Q: The target is a bacterial GxxExxY protein: MLIICEYNNMEKEILHKNLSYKLNGIFYYIHNKLGRYCSHKQYADAMEIVFKEKRVDYKREIDTPVEFSGELVKGNIIDFLVDNTIPIDIKTEKYITKADFMQMKRYLKATNRKLGIIVNFRQRSLEPKRVINSSGKI

The starting design is a 63-residue minibinder: NEEEELEEIDRAIDDVFNQLGQIKAQKEMETGVSFDDAEETPEEEAEIERLTKELSELLRKYQ

This is the structural model for those sequences.
Amino acid sequence: MLIICEYNNMEKEILHKNLSYKLNGIFYYIHNKLGRYCSHKQYADAMEIVFKEKRVDYKREIDTPVEFSGELVKGNIIDFLVDNTIPIDIKTEKYITKADFMQMKRYLKATNRKLGIIVNFRQRSLEPKRVINSSGKI
Amino acid sequence: NEEEELEEIDRAIDDVFNQLGQIKAQKEMETGVSFDDAEETPEEEAEIERLTKELSELLRKYQ
Repeated sequence: MLIICEYNNMEKEILHKNLSYKLNGIFYYIHNKLGRYCSHKQYADAMEIVFKEKRVDYKREIDTPVEFSGELVKGNIIDFLVDNTIPIDIKTEKYITKADFMQMKRYLKATNRKLGIIVNFRQRSLEPKRVINSSGKI
Repeated sequence: NEEEELEEIDRAIDDVFNQLGQIKAQKEMETGVSFDDAEETPEEEAEIERLTKELSELLRKYQ
């Protein structure tokens, strides 16, 4: 039986499987510890603490300004970019909106990335949402 | 075929977002306050949870 070989091939087919698995564990840990009703800042601060503790490579609060008439107009902020690969957007809303989803898709397309994660800690049962840009390279 | 399956999934995802938007719009119309500030009924919370789970299932199929 070549189960180990097939398992490894299945891992390669799942986009950024190992990193996203690690991230999901961190999200579930934070959700279990803080519950549903903390502020966006409290969840972001907790996530940064856990990233540092687990030595996750990350950047925080990525501003995506748009240039207009030679001036920068403040864009949307992505909460984290992990391992220069997976953008993460934290929500504390009753549900993830179409606008939230499309914002992540636009960011992925603009940066040529394949996978982003929107995590809404207000959910009773946490289910991080994977947003896919199939034409991305990273 | 695979292209038709992905298009069906995309339409289903859009439908979920539309249903969530309808819940918000109806609540704001009924209460006169922002959806984020309005108190949810247990029925509304259950429906949002159902739709949120459906979205997760659809996104898994997309991959």

Where do they meet?

A: The binder's two helices and connecting loop face a site rich in lysine and arginine. Helix 1 meets target Tyr95, Thr97, Lys98 and Phe101, and the loop meets target Lys94 and Tyr95. Helix 2 and the chain's end run from target Arg36 and Arg124 past Lys129 to Ile132. All structures and binding changes here are computed predictions, not observations.

Q: True or false: editing binder Gln63 to Trp changes binding very little.

A: False; predicted binding deteriorates sharply. Gln63, the binder's terminal residue, hydrogen-bonds to target Arg130 and rests against Arg130 and Ile132. With tryptophan there is no reliable pose, perhaps because the bulky ring cannot stand in for the amide.

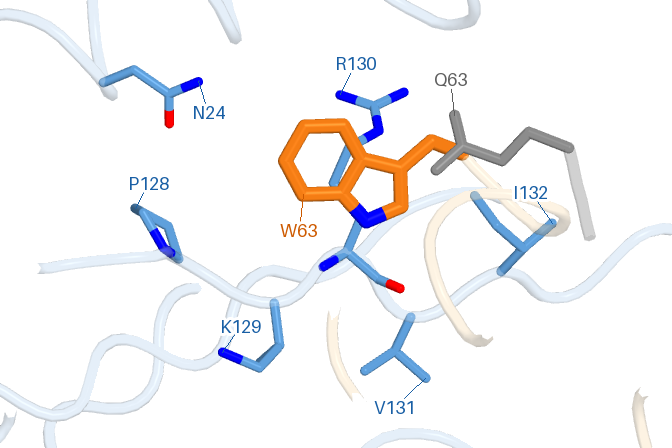
Gln63 to Trp, overlaid on the earlier pose, with the old side chain gray, the new one orange and target residues, including Arg130 and Ile132, blue. Only one of the repeated predictions is pictured each time, with dashes for its possible hydrogen bonds; some don't hold up in repeat predictions, and the text doesn't count them.

Q: True or false: Leu59 to Phe would boost affinity.

A: False; computed affinity falls a long way. Leu59, on helix 2, sits against target Phe101 and Lys129. The variant cannot be placed confidently, which suggests that a rigid ring fits this spot poorly.

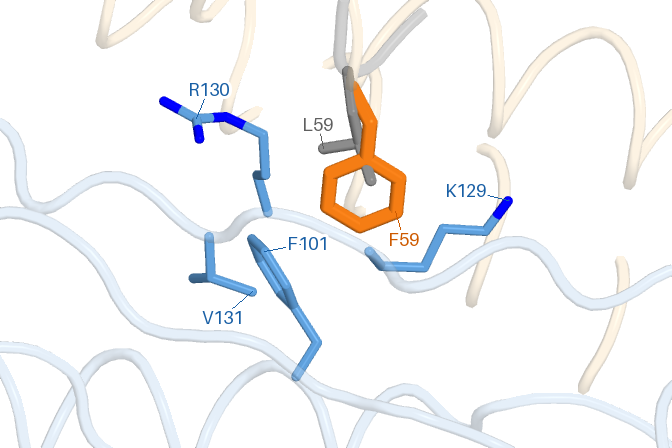
Leu59 to Phe beside target Phe101 and Lys129.

Q: Is the binder improved by Glu40 to Tyr?

A: It appears not; modelled binding worsens. Glu40 in the loop lies against target Lys94, and with tyrosine the pose becomes uncertain. Losing a negative charge beside that lysine may be the cost.

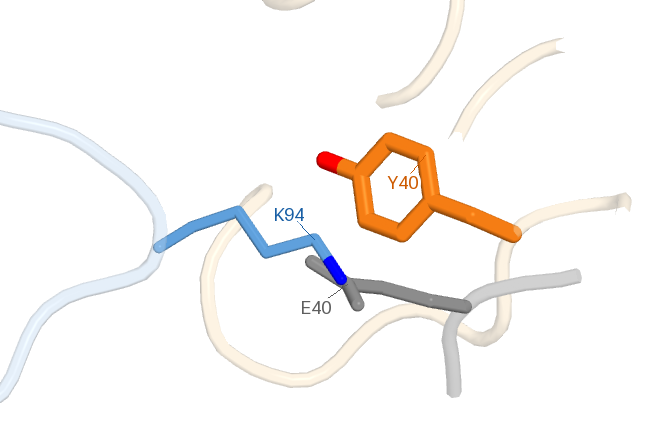
Glu40 to Tyr beside target Lys94.

Q: Is Leu20 to Gln expected to enhance or reduce affinity?

A: Neither, by the prediction. Leu20, on helix 1, touches target Tyr95 and makes a backbone hydrogen bond to it. Glutamine keeps both contacts and adds a hydrogen bond to the backbone of target Ile96. Extra contacts need not bring a gain, and the starting sequence remains the working design.

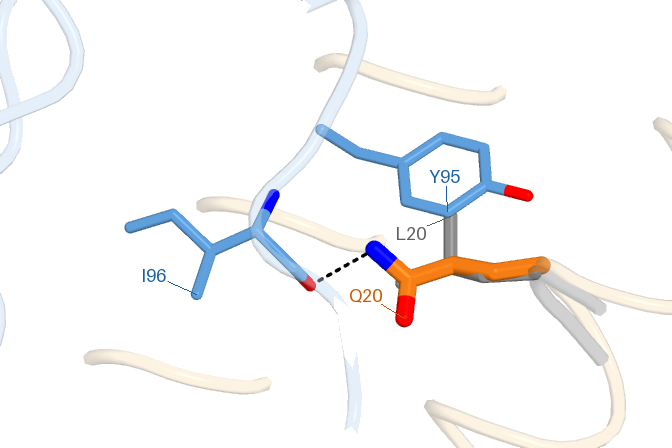
Leu20 to Gln with target Tyr95 and Ile96.

Q: What's the verdict on Phe35 to Lys?

A: Unfavourable, with much weaker predicted binding. Phe35 in the loop nestles against target Lys94 and Tyr95, with a backbone hydrogen bond to Lys94. The variant has no dependable pose, plausibly because it gives up aromatic packing and brings a positive charge near another.

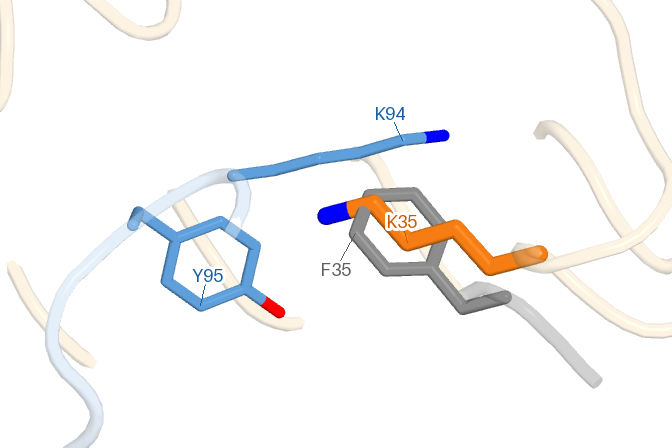
Phe35 to Lys with target Lys94 and Tyr95.

Q: True or false: Lys24 to Arg makes little difference.

A: False; predicted binding improves, and Arg24 enters the working design. Both side chains only graze target Tyr95 from helix 1, so the contacts don't explain the gain.

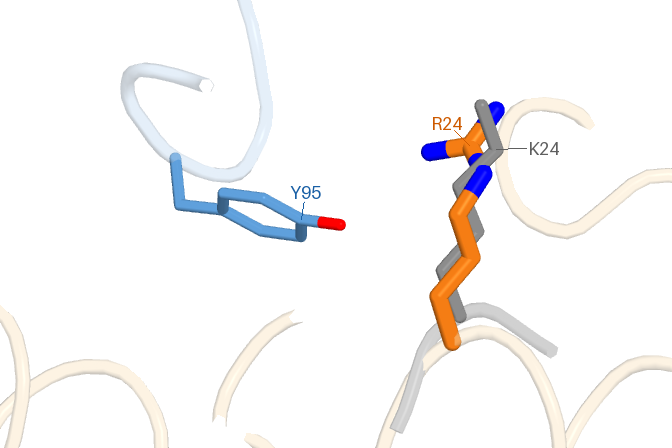
Lys24 to Arg near target Tyr95.

Q: True or false: Leu59 to Val would raise affinity.

A: False; modelled affinity drops steeply. Valine still meets target Phe101 but loses leucine's contact with target Lys129. Since phenylalanine also fares badly, the position seems to need leucine's reach and shape as well as its hydrophobicity.

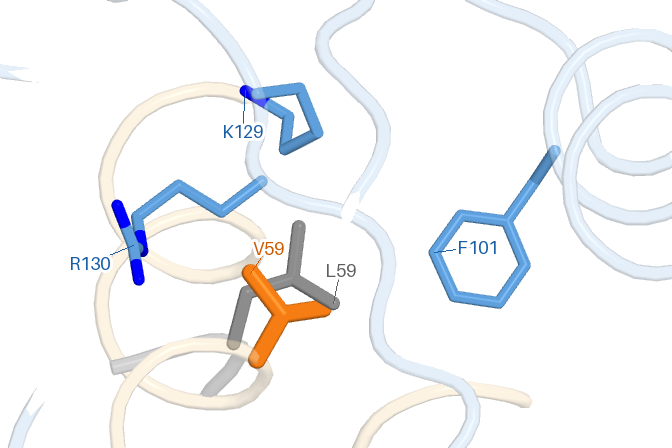
Leu59 to Val with target Phe101 and Lys129.

Q: Does Asp36 to Glu improve the binder?

A: It appears not; computed binding stays about level, so Asp36 remains. This loop aspartate only brushes target Lys94. The longer glutamate lies against target Glu93 and Lys94 and hydrogen-bonds to the Lys94 backbone, but approaching another acid may offset that.

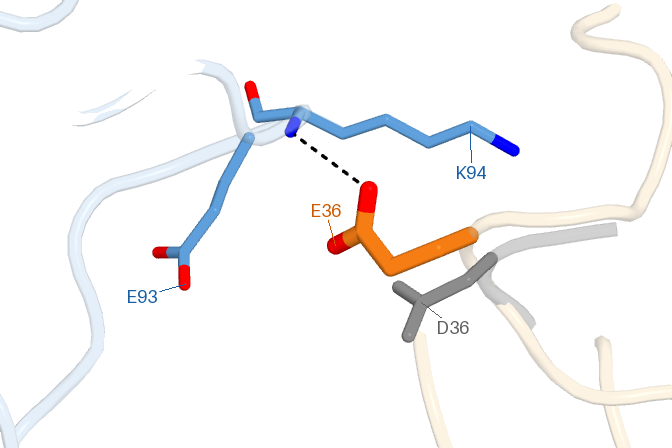
Asp36 to Glu with target Glu93 and Lys94.

Q: Are Asp14 to Glu and Thr52 to Tyr together expected to enhance or reduce affinity?

A: They are expected to reduce it greatly. Asp14, on helix 1, forms a salt bridge with target Lys98, while Thr52, on helix 2, skims target Tyr95, Gln123, Glu127 and Lys129. No trustworthy pose emerges for the pair. A disturbed bridge or a crowded ring could be responsible, but this trial cannot separate them.

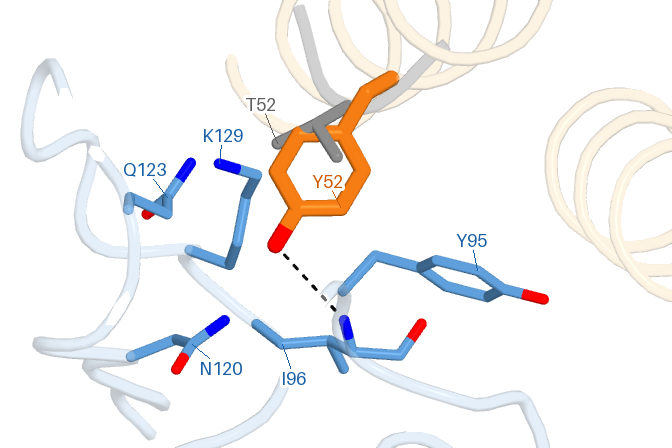
Thr52 to Tyr among target Tyr95, Gln123 and Lys129.

Q: What's the verdict on Leu59 to Phe with Tyr62 to Arg?

A: Unfavourable: predicted binding weakens. Phe59 keeps target Phe101 but loses Lys129, and Arg62, near the end of helix 2, gives up tyrosine's contact with target Ile132. Binder Leu55 and Ser56 also stop packing against target Lys129, so looser packing around that lysine may outweigh the contacts gained elsewhere.

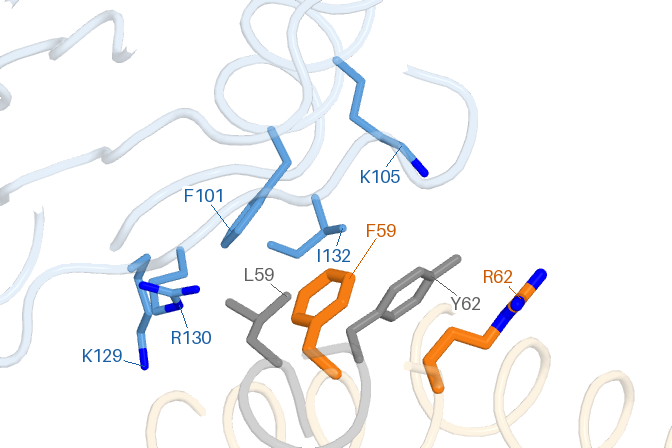
Leu59 to Phe and Tyr62 to Arg with target Phe101, Lys129 and Ile132.

Q: True or false: Leu55 to Trp leaves binding much as it is.

A: False; modelled binding deteriorates badly. Leu55, on helix 2, leans on target Lys129. Tryptophan keeps that contact and reaches target Ile96, but binder Ser56 and Tyr62 lose their packing against target Lys129 and Ile132 respectively. The large ring probably unsettles its neighbours.

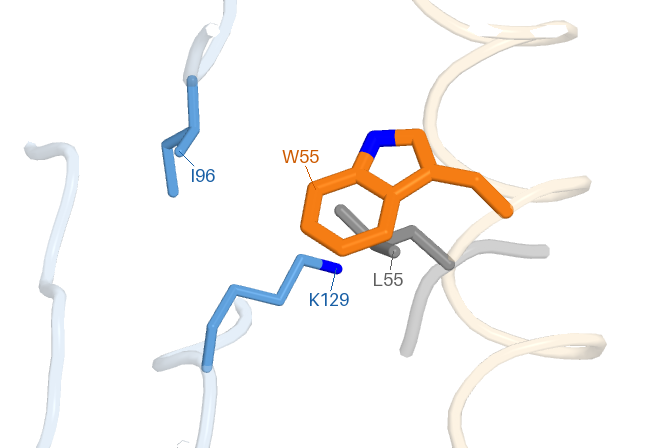
Leu55 to Trp with target Ile96 and Lys129.

Q: True or false: Thr52 to Asp would boost affinity.

A: True, predicted affinity goes up. Where threonine makes only glancing contacts, aspartate forms a salt bridge with target Lys129 and a hydrogen bond to target Gln123. A short acid seems well matched to this polar, positive patch, even though binder Glu45 loses its bridge to target Arg124. Asp52 joins Arg24 in the working design.

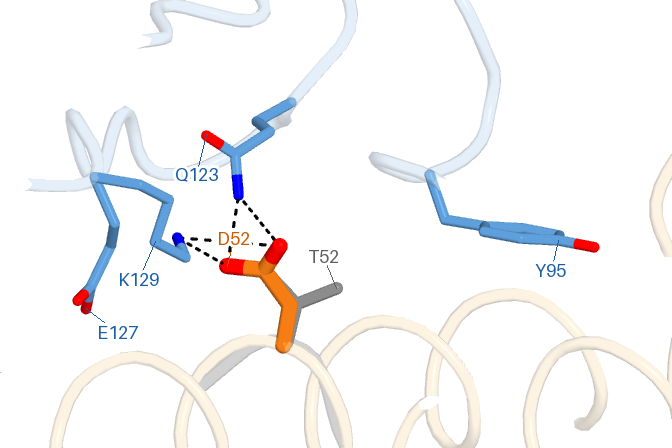
Thr52 to Asp with target Gln123 and Lys129.

Q: Is the binder improved by Arg24 to Leu plus Leu59 to Phe?

A: It appears not; computed binding is far worse. In the working design, Arg24 now hydrogen-bonds to target Tyr95 and rests against it, and leucine keeps only the packing. Phe59 still touches target Phe101 and Lys129. That edit is harmful alone in an earlier trial, so the lost hydrogen bond cannot be singled out.

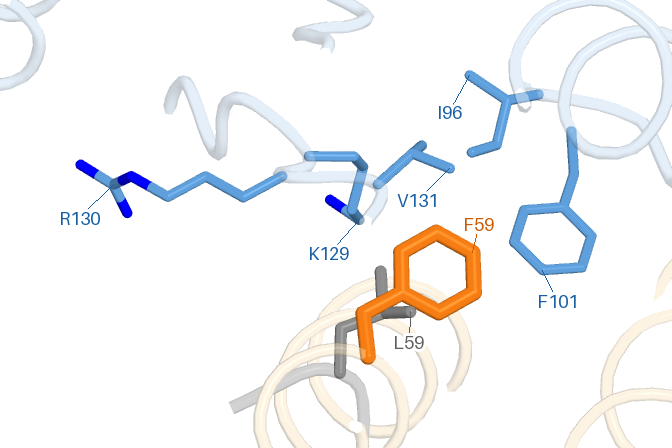
Leu59 to Phe among target Ile96, Phe101 and Lys129.

Q: Should Leu20 to Phe with Tyr62 to Gln enhance or reduce affinity?

A: The pair is expected to enhance it, and both edits are carried forward. Phe20 lies against target Tyr95, though without leucine's backbone hydrogen bond. Tyr62 has no stable target contact by this stage, nor does Gln62. Elsewhere, binder Glu45 regains its bridge to target Arg124, binder Glu49 trades a bridge with that arginine for a hydrogen bond to its backbone, and binder Asp52 loses its hydrogen bond to target Gln123. Packing between aromatic rings may help, but neither edit is tested alone.

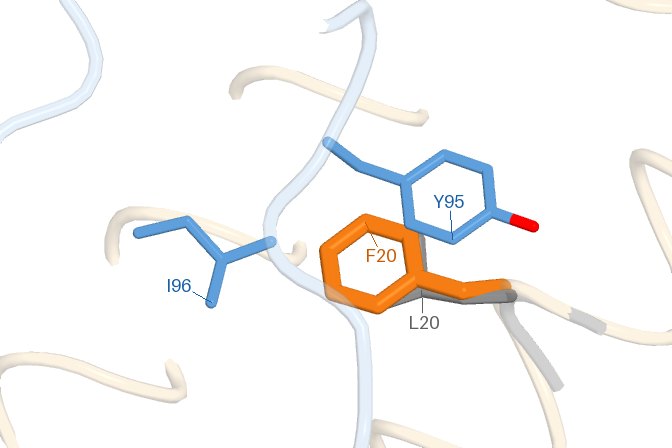
Leu20 to Phe with target Tyr95 and Ile96.

Q: What's the verdict on Asp36 to Glu in this working design?

A: Neutral; predicted binding is essentially unchanged. Asp36 now sits near the like charge of target Glu93, whereas glutamate just brushes target Lys94, and binder Glu40 gains a salt bridge with target Arg122. These changes look helpful yet bring no clear benefit, so Asp36 stays.

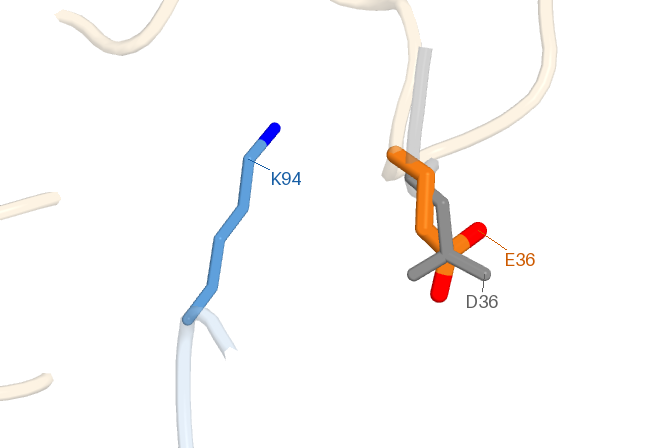
Asp36 to Glu near target Lys94.

Q: True or false: Arg24 to Val with Ala38 to Trp changes binding very little.

A: False; computed binding deteriorates greatly. Arg24 hydrogen-bonds to target Tyr95, and Ala38 in the loop makes a backbone hydrogen bond to target Lys94. The variant's placement is uncertain. Valine's side chain cannot hydrogen-bond and tryptophan may crowd the loop, so either could contribute.

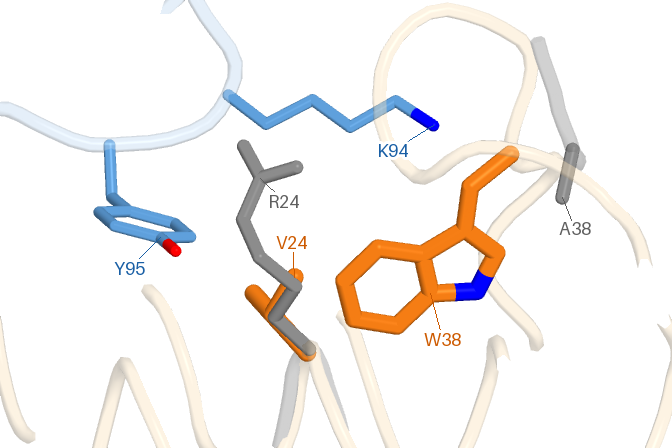
Arg24 to Val and Ala38 to Trp, overlaid on the earlier pose, with target Lys94 and Tyr95.

Q: True or false: Asp52 to Phe would increase affinity.

A: False; predicted affinity plunges. The salt bridge to target Lys129 and the contact with Gln123 give way to packing against target Tyr95 and Ile96. The binder shifts, gaining contacts along helix 1 but losing the links from its Arg24 to target Tyr95 and its Glu45 to target Arg36. Hydrophobic bulk seems a poor substitute for the charge pair.

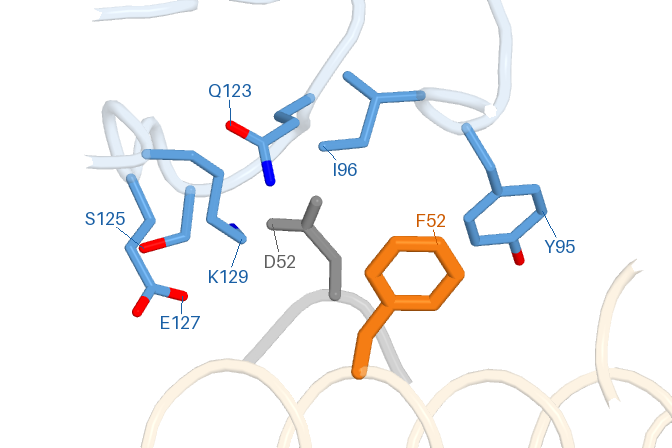
Asp52 to Phe among target Tyr95, Ile96, Gln123 and Lys129.

Q: Does Phe17 to Tyr make a better binder?

A: It appears not; modelled binding is much weaker. Either ring on helix 1 contacts target Thr97, Lys98 and Phe101, but with tyrosine the pose moves and binder Glu49 loses its hydrogen bonds to the backbone of target Arg124 and Ser125. Accommodating the hydroxyl may disturb distant parts of the interface.

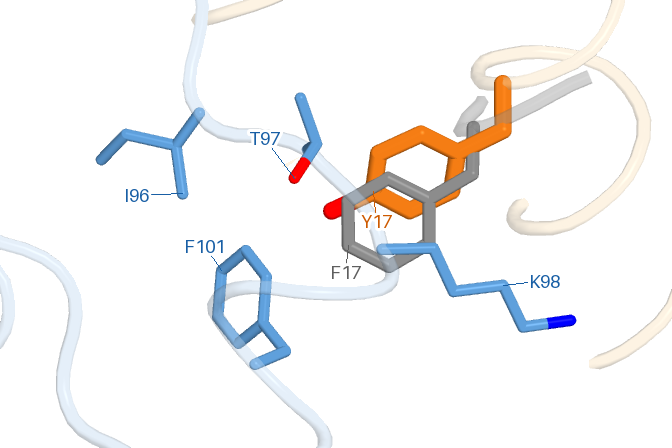
Phe17 to Tyr with target Thr97, Lys98 and Phe101.

Q: Are Ile48 to Ser and Leu59 to Gln expected to enhance or reduce affinity?

A: Together they are expected to reduce it severely. Ile48, on helix 2, lightly touches target Lys94, Tyr95 and Gln123, while serine makes no lasting contact. Gln59 keeps target Phe101 but loses Lys129, and several polar contacts rearrange elsewhere. The loss at position 59 echoes valine's, although the serine may matter too.

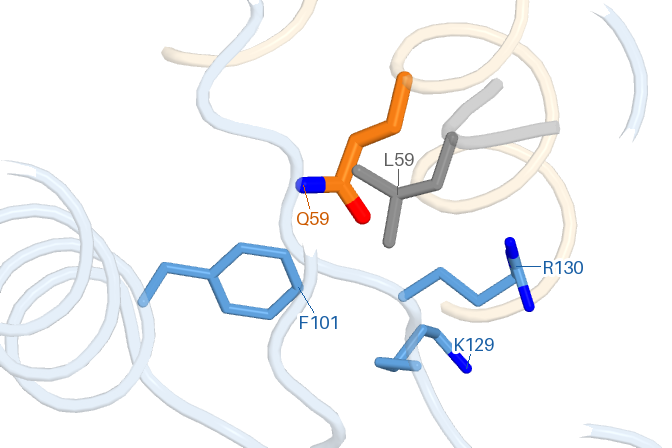
Leu59 to Gln with target Phe101 and Lys129.

Q: Which design comes out best overall?

A: The one carrying Leu20 to Phe, Lys24 to Arg, Thr52 to Asp and Tyr62 to Gln: NEEEELEEIDRAIDDVFNQFGQIRAQKEMETGVSFDDAEETPEEEAEIERLDKELSELLRKQQ

Its predicted binding is far better than the starting design's, and its interface is modelled with confidence.

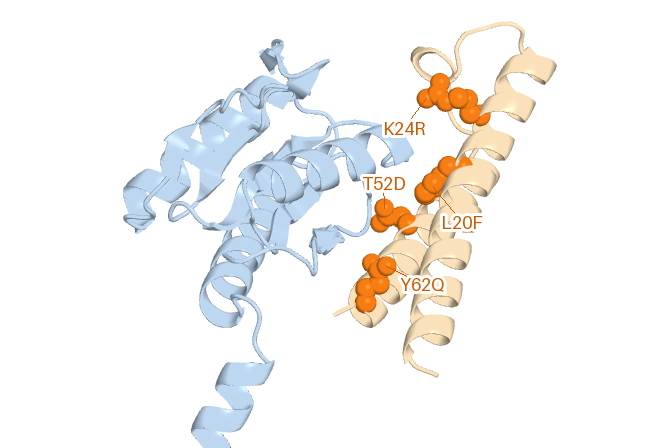
The whole final complex, with the target pale blue, the binder pale orange and the side chains that differ from the start as orange spheres.

Q: What does this target want from a binder?

A: The predictions favour closely fitted hydrophobic side chains, with acids facing the target's positive charges. The packing comes from binder Phe17 against target Thr97, Lys98 and Phe101, binder Phe35 against target Lys94 and Tyr95, and binder Leu55 and Leu59 around target Lys129.

Among the binder's acids, Asp52 has the clearest support, pairing with target Lys129. Glu40 is preferred to tyrosine beside target Lys94. Asp14 bridges to target Lys98 and Glu45 to target Arg36 and Arg124, though neither is tested alone. The predictions also favour binder Arg24 near target Tyr95 and binder Gln63 at target Arg130, both hydrogen-bonding in the final design. There is more freedom at binder position 36, which takes either acid, and at 20, which accepts leucine, glutamine or, alongside Gln62, phenylalanine.

They disfavour aromatic bulk at binder positions 52, 55, 59 and 63, a shorter side chain at 59, a hydroxyl on the ring at 17 and lysine at 35. An added contact is no guarantee of stronger predicted binding, especially when established ones are lost along the way.